Target, the ATP synthase epsilon chain from Liberibacter (possibly a single domain of it): MSLVNDLHFELVSPEKCVFSGEVQSVVLPSELGDITVLVGHAPVLTTIKSGIVTISLSCEEIHRYVVIGGICDIVPSHCTVLSETILPMDNACLQALEKRIDEVCSDLNNICDVDQRFQMEQLLVDLSCLRRRIQ

Starting design, a 63-residue minibinder: PPMTDEEYKEFQKLPLKIKELLARIIEKAKDPEQREHLEEKARKIIEIMKEVVEEYEREKRRQ

The predicted pose of the binder on its target:
Amino acid sequence: MSLVNDLHFELVSPEKCVFSGEVQSVVLPSELGDITVLVGHAPVLTTIKSGIVTISLSCEEIHRYVVIGGICDIVPSHCTVLSETILPMDNACLQALEKRIDEVCSDLNNICDVDQRFQMEQLLVDLSCLRRRIQ
Amino acid sequence: PPMTDEEYKEFQKLPLKIKELLARIIEKAKDPEQREHLEEKARKIIEIMKEVVEEYEREKRRQ
Repeated sequence: MSLVNDLHFELVSPEKCVFSGEVQSVVLPSELGDITVLVGHAPVLTTIKSGIVTISLSCEEIHRYVVIGGICDIVPSHCTVLSETILPMDNACLQALEKRIDEVCSDLNNICDVDQRFQMEQLLVDLSCLRRRIQ
Repeated sequence: PPMTDEEYKEFQKLPLKIKELLARIIEKAKDPEQREHLEEKARKIIEIMKEVVEEYEREKRRQ
């Protein structure tokens, strides 16, 4: 039984607030490695890379979401993650990820701009890596 | 320890990059209530960043 969940965490997409509540900890994928956020964490404002957000309410209640990039705002009492794409890790997650991969591949066939193509190819690599990790 | 001049320059670039990403996320929100929620979050993030930059500039002037 968790007795104290002092950190307020929000995980928000353009469509909705995917998670909001009091938690024990959150693990976020950053460019420099995973960040573990607990109450009292020093202030941080940064981007996050595509990966898995792990939310712990207790040792037995853990929620995981796949995020495709985003922004993270941390202060001692709360943490907010904003991301364009958030997928819950459930039975449909792999299918949703496969659909996103197919969309990126289709878009690549139509892109001539070198910079846009490079960014889409990198996204495809990141998504393929995520797919392998969650299977 | 106080932020170096190089760290401060990177910090200033980060707010612009974050503003652009926030704008893109808000633009994708179709539901008016969700868009207002995202705009509120964006305003708080921007205000926090302004306070951090102002504090850094005050410390720099003291030197």

The site lay mostly on the target's strands, taking in Leu45, Thr47, Ile71, Leu82 and the acidic Glu10 and Asp73, with Pro14, Glu15 and Glu84 in loops. The binder met it with two helices. The first brought Ile18, Leu21, Leu22, Arg24, Ile25 and Lys28, and the second Gln34, Lys41, Ile45 and Met49.

All structures and mutation effects here were inferred by computation, and none was measured. Each candidate carried mutations in the binder and was compared with its parent, the best design up to that point.

## Candidate 1

The variant with alanine in place of both Leu14 and Leu21 showed essentially unchanged predicted binding. Position 14 lost its faint contact with the target's Leu45 and Thr46, while Ala21 still reached the target's Ile71 but no longer Gly70. Neither leucine seemed essential, and the starting design remained the parent.

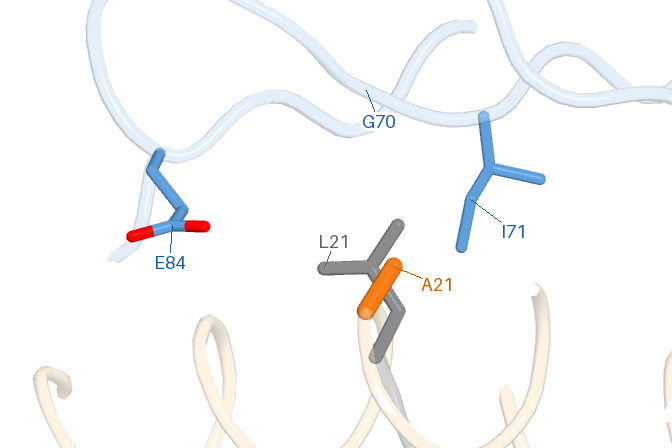
Alanine in place of Leu21 near the target's Gly70, Ile71 and Glu84, with the old side chain gray, the new one orange and target residues blue. In every panel, a dashed line is a polar contact in that particular model; the text goes by what most predictions agree on, which may be fewer bonds.

## Candidate 2

With leucine in place of Lys28, the binder was predicted to bind more loosely. Leucine still lay against the target's Pro14 and Glu84, but an uncharged side chain could not keep the salt bridge to Glu84. Losing that pairing probably explained the decline, and the mutation was dropped.

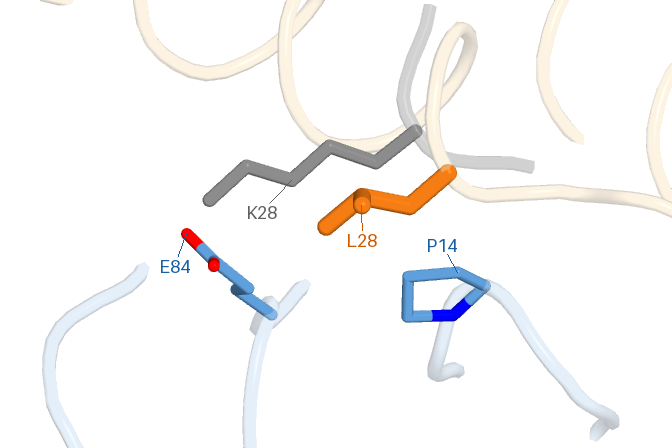
Leucine in place of Lys28, with the target's Pro14 and Glu84.

## Candidate 3

Predicted affinity with lysine in place of Arg24 and methionine in place of Gln34 was about unaltered. Lys24 stayed against the target's Glu84 without the salt bridge. Met34 kept contact with the target's Glu15 and Lys16 but gave up a hydrogen bond to the Ser13 backbone. The binder's Lys17 also gained contact with the target's Thr47. The pair was not kept.

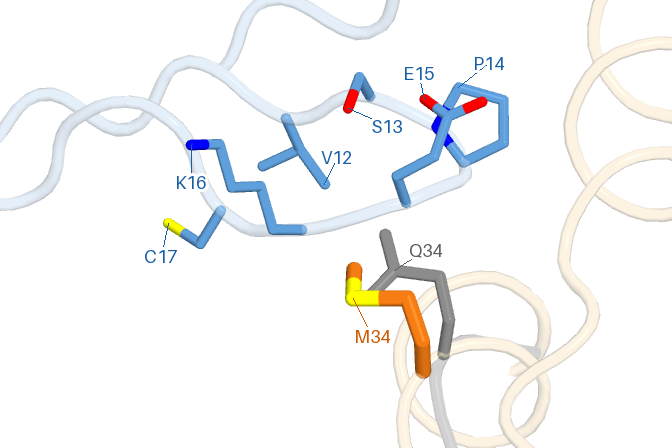
Methionine in place of Gln34, beside the target's Ser13, Glu15 and Lys16.

## Candidate 4

The computed outcome of methionine in place of Leu21 was no real change in binding. The flexible, similarly hydrophobic methionine covered the target's Gly70 and Ile71 as leucine had, while the binder's Ile45 lost contact with the target's Asp73. The parent stayed.

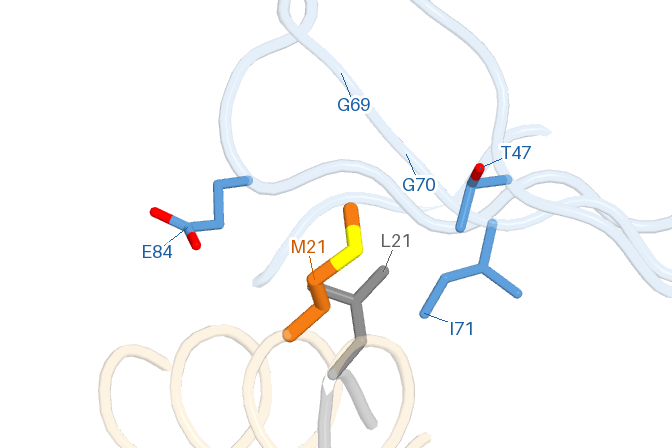
Methionine in place of Leu21, near the target's Gly70 and Ile71.

## Candidate 5

Tyrosine went in place of Leu21, and modelled affinity was maintained. The ring kept the target's Gly70 and Ile71 and extended to Ser83 and Glu84, with a hydrogen bond to the Glu84 backbone. Those extra contacts brought no evident benefit, so position 21 appeared tolerant of very different sizes. Leucine was retained.

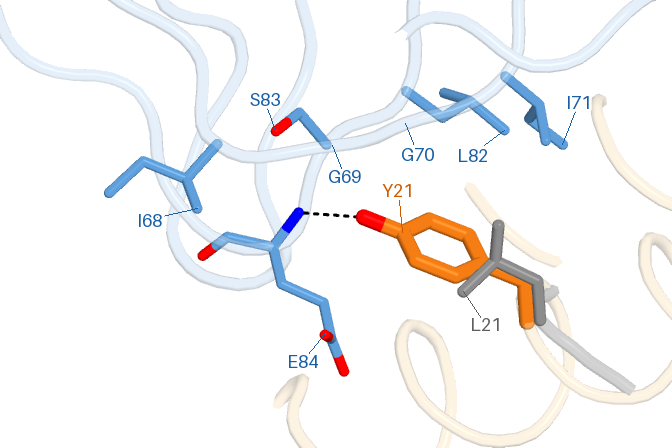
Tyrosine in place of Leu21, among the target's Gly70, Ile71, Ser83 and Glu84.

## Candidate 6

Valine in place of Ile25 roughly matched the parent in predicted binding. The shorter side chain held on to the target's Pro14 and Glu84 but fell short of Leu82 and Ser83. That further reach seemed dispensable, though the parent kept its isoleucine.

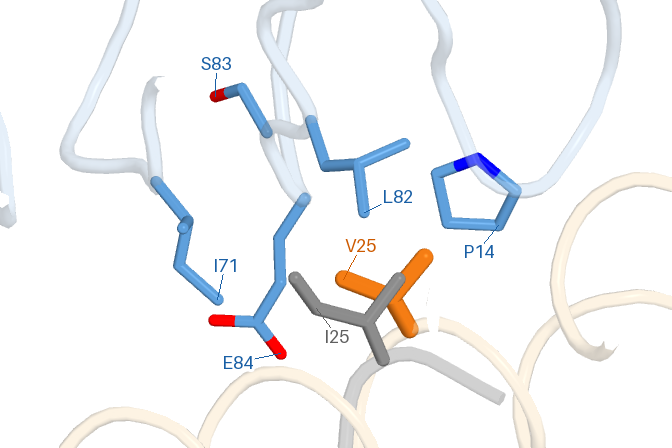
Valine in place of Ile25, with the target's Pro14, Leu82, Ser83 and Glu84.

## Candidate 7

The variant with methionine in place of Gln34 and leucine in place of Ile48 showed better predicted binding. Met34 again lay along the target's Glu15 and Lys16 without the hydrogen bond to Ser13, and the binder's Lys17 again met the target's Thr47. Ile48 had only grazed the target's Asp73, whereas Leu48 also brushed Pro43, Val44 and Leu45.

Leucine may have suited that mostly nonpolar patch, but neither mutation was tried alone, and Met34 had a different partner in candidate 3. Both were carried into the new parent.

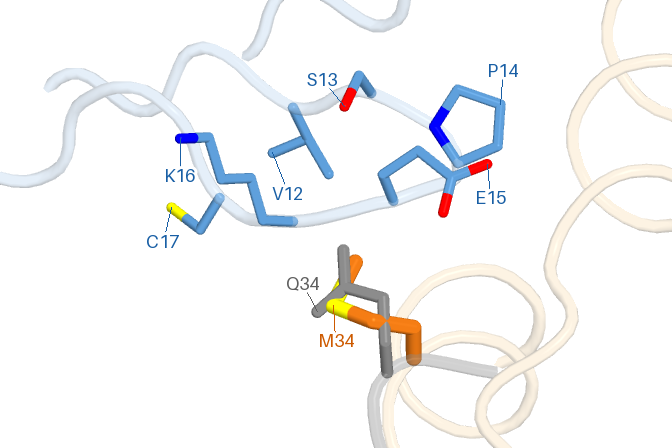
Methionine in place of Gln34, alongside the target's Ser13, Glu15 and Lys16.

## Candidate 8

With arginine in place of Lys17 and valine in place of His37, the binder was expected to bind much as before. Position 17 lost its contact with the target's Thr47, and position 37 its slight touch on the target's Glu10 and Val12. Both contacts looked peripheral, and neither mutation was kept.

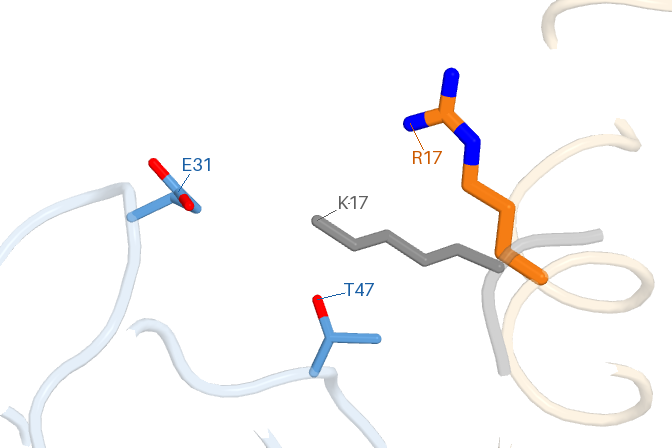
Arginine in place of Lys17, with the target's Glu31 and Thr47.

## Candidate 9

Predicted affinity with arginine in place of Lys17 alone was about unaltered. This time arginine rested against the target's Thr47, as lysine had. One long, positive side chain apparently served as well as the other, and the parent stood.

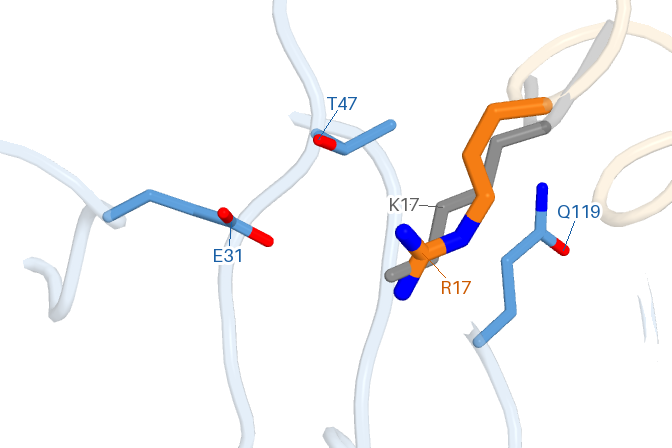
Arginine in place of Lys17 near the target's Glu31, Thr47 and Gln119, with the old binder laid onto the new pose.

## Candidate 10

The computed outcome of methionine in place of Pro15 was a gain in binding. Neither residue made steady contact with the target, and the binder's Ile45 lost contact with the target's Asp73, so the contacts did not explain it. Proline lacks the backbone NH that a helix uses for hydrogen bonding, and replacing it may have steadied the first helix. This candidate became the parent.

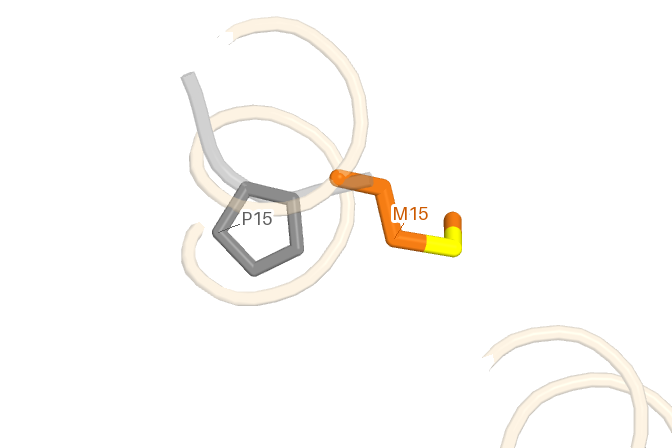
Methionine in place of Pro15, with the old binder laid onto the new pose and no target residue close enough to draw.

## Candidate 11

Lysine went in place of Arg24 and valine in place of His37, and modelled affinity was maintained. Lys24 again touched the target's Glu84 without a salt bridge, position 37 had no lasting target contact either way, and the binder's Lys41 lost contact with the target's Thr80. The bridge from position 24 seemed less important than the one from Lys28. The parent was unchanged.

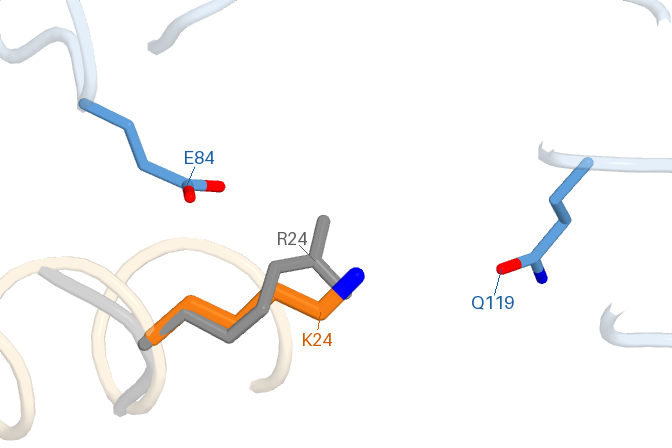
Lysine in place of Arg24, with the target's Glu84 and Gln119.

## Candidate 12

Glycine in place of Ala23 with leucine in place of Ile25 came out about level with the parent in predicted binding. Position 23 stayed clear of the target, and Leu25 preserved the contacts with the target's Pro14, Leu82, Ser83 and Glu84. The binder's Lys41 also reached Leu82. Like valine, leucine seemed an adequate hydrophobic substitute, but the pair was not adopted.

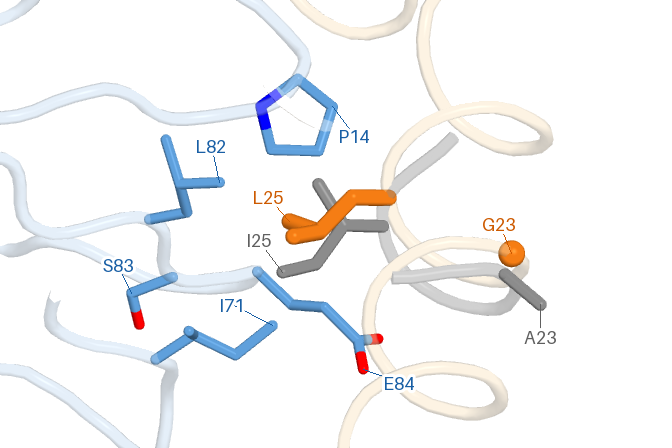
Leucine in place of Ile25 and glycine in place of Ala23, with the target's Pro14, Leu82, Ser83 and Glu84.

## Candidate 13

The variant with arginine in place of Lys17, now made on the Met15 parent, showed essentially unchanged predicted binding. Arginine only skimmed the target's Thr47, where lysine had made fuller contact. That contact again seemed to matter little, and lysine stayed.

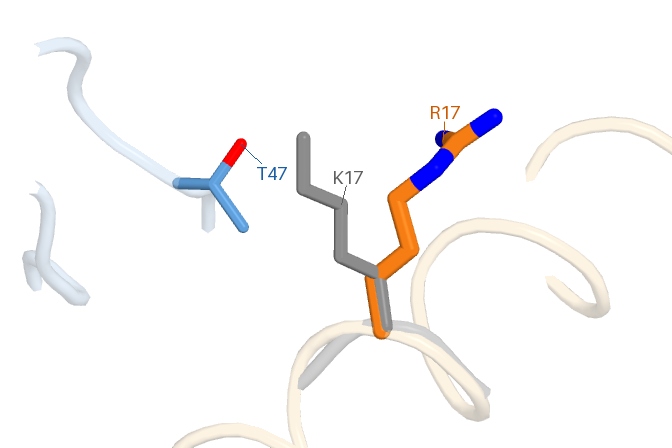
Arginine in place of Lys17, beside the target's Thr47.

## Candidate 14

With tyrosine in place of Lys17 and threonine in place of Leu38, the binder was predicted to bind far more loosely. Tyr17 kept contact with the target's Thr47. Leu38 had sat against the target's Pro14, but the smaller, polar threonine left it and only grazed Val12. New contacts from the binder's Leu21 to the target's Gly70 and Glu84, and from His37 to the target's Val12, did not compensate. Lost hydrophobic cover over Pro14 was a plausible cause, although tyrosine could not be cleared. Both mutations were dropped.

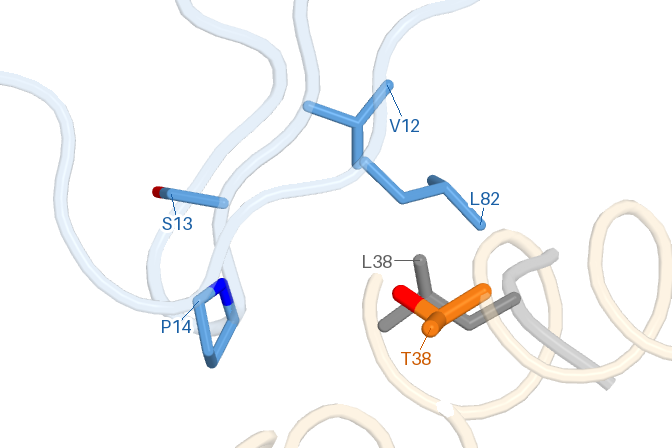
Threonine in place of Leu38, near the target's Val12, Pro14 and Leu82.

## Candidate 15

Predicted affinity with methionine in place of both Lys17 and Leu48 was about unaltered. Met17 let go of the target's Thr47, while Met48 brushed the target's Asp73 as leucine had. Position 17 appeared to need neither its charge nor that contact, and the parent stayed.

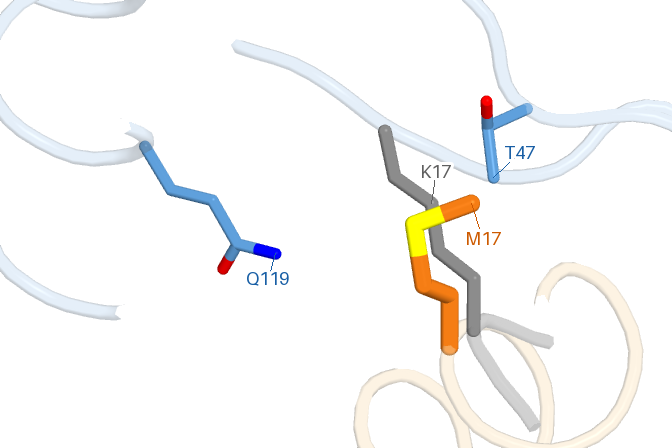
Methionine in place of Lys17, with the target's Thr47 and Gln119.

## Candidate 16

The computed outcome of alanine in place of Lys50 was no real change in binding. Neither side chain engaged the target, which probably explained why removing the charge mattered so little. The mutation was not kept.

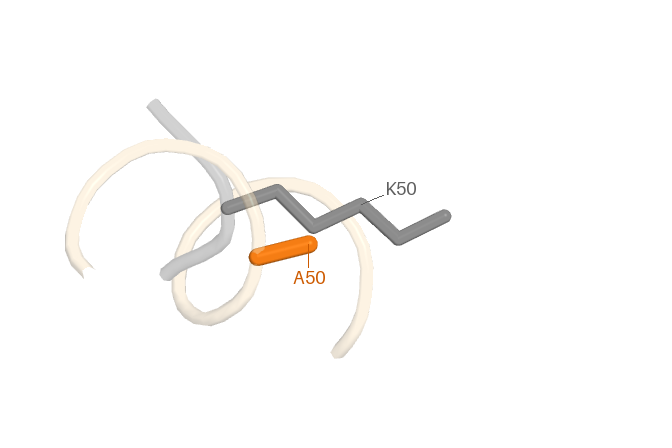
Alanine in place of Lys50, with no target residue close enough to draw.

## Candidate 17

Arginine went in place of Lys28 and alanine in place of Leu38, and modelled affinity worsened sharply. In the parent, both residues had bordered the target's Pro14, and Lys28 had formed a salt bridge with the target's Glu84. The variant could not be placed reliably on the target, so its contacts were unknown. Shrinking Leu38 had now twice accompanied a large decline, which pointed to that position without excluding an effect of arginine. The pair was discarded.

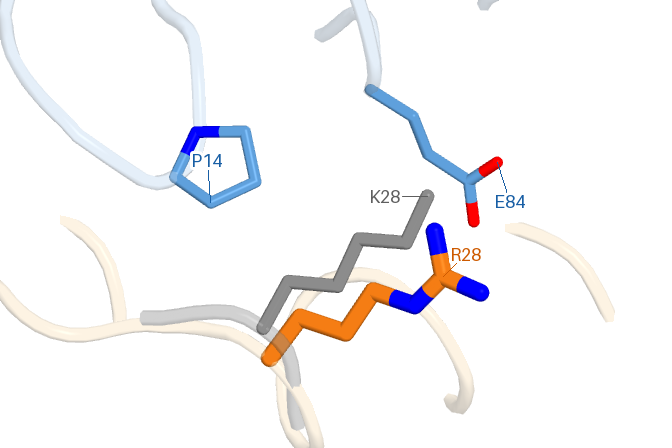
Arginine in place of Lys28, with the target's Pro14 and Glu84.

## Candidate 18

Phenylalanine in place of Ile18 fell far below the parent in predicted binding. Isoleucine had lain against the target's Leu45 and Ile71, and the ring added Thr46 and Thr47. However, the binder's Leu14 lost the target's Thr46, and its Met49 lost the target's Leu45. The bulky ring may have pushed its neighbours off the surface. Isoleucine was retained.

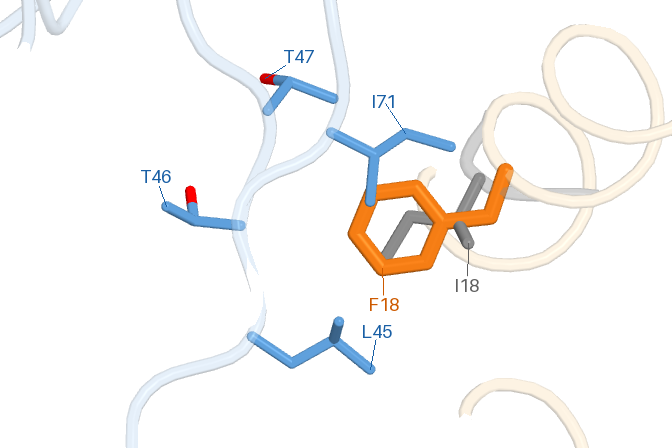
Phenylalanine in place of Ile18, among the target's Leu45, Thr46, Thr47 and Ile71.

## Candidate 19

The variant with valine in place of Leu14 showed essentially unchanged predicted binding. Leucine had rested on the target's Thr46, whereas valine only skimmed Leu45, Thr46 and Thr47, and the binder's Ile18 picked up Thr46. As in candidate 1, a smaller residue seemed acceptable here. The parent stood.

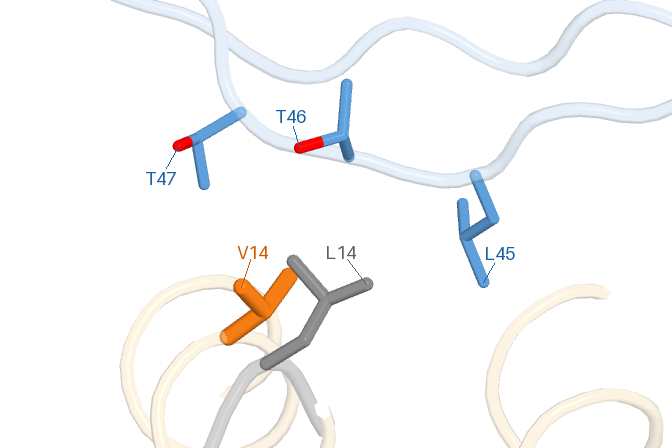
Valine in place of Leu14, near the target's Leu45, Thr46 and Thr47.

## The best design and what the predictions favored

Candidate 10 was the best overall: PPMTDEEYKEFQKLMLKIKELLARIIEKAKDPEMREHLEEKARKIIELMKEVVEEYEREKRRQ

It carried methionine in place of Pro15 and Gln34, and leucine in place of Ile48. Its interface was modelled with confidence, and its predicted binding was far better than the starting design's.

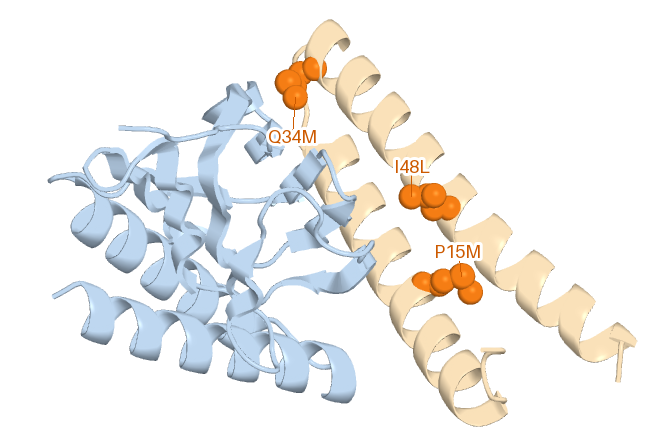
The whole final complex, with the target pale blue, the binder pale orange and the side chains that differ from the start as orange spheres.

The predictions favored aliphatic side chains over the target's two hydrophobic patches. The binder's Ile18, Leu22, Ile45 and Met49 covered the target's Leu45 and Ile71, although only Ile18 among these was varied. Around the target's Pro14, binder position 25 accepted isoleucine, leucine or valine, and position 38 appeared to need a hydrophobic residue of leucine's size.

The target's acidic residues were met by lysines, with the binder's Lys28 pairing with Glu84 and the untested Lys41 with Glu10. The predictions also favored methionine over proline at binder position 15, and Met34 together with Leu48. Positions 14, 21, 24, 37 and 50 tolerated the substitutions tried, and position 17 accepted arginine or methionine.

The changes to avoid, by these predictions, were a bulky aromatic ring at binder position 18, loss of the positive charge at 28 and, less certainly, a small or polar residue at 38.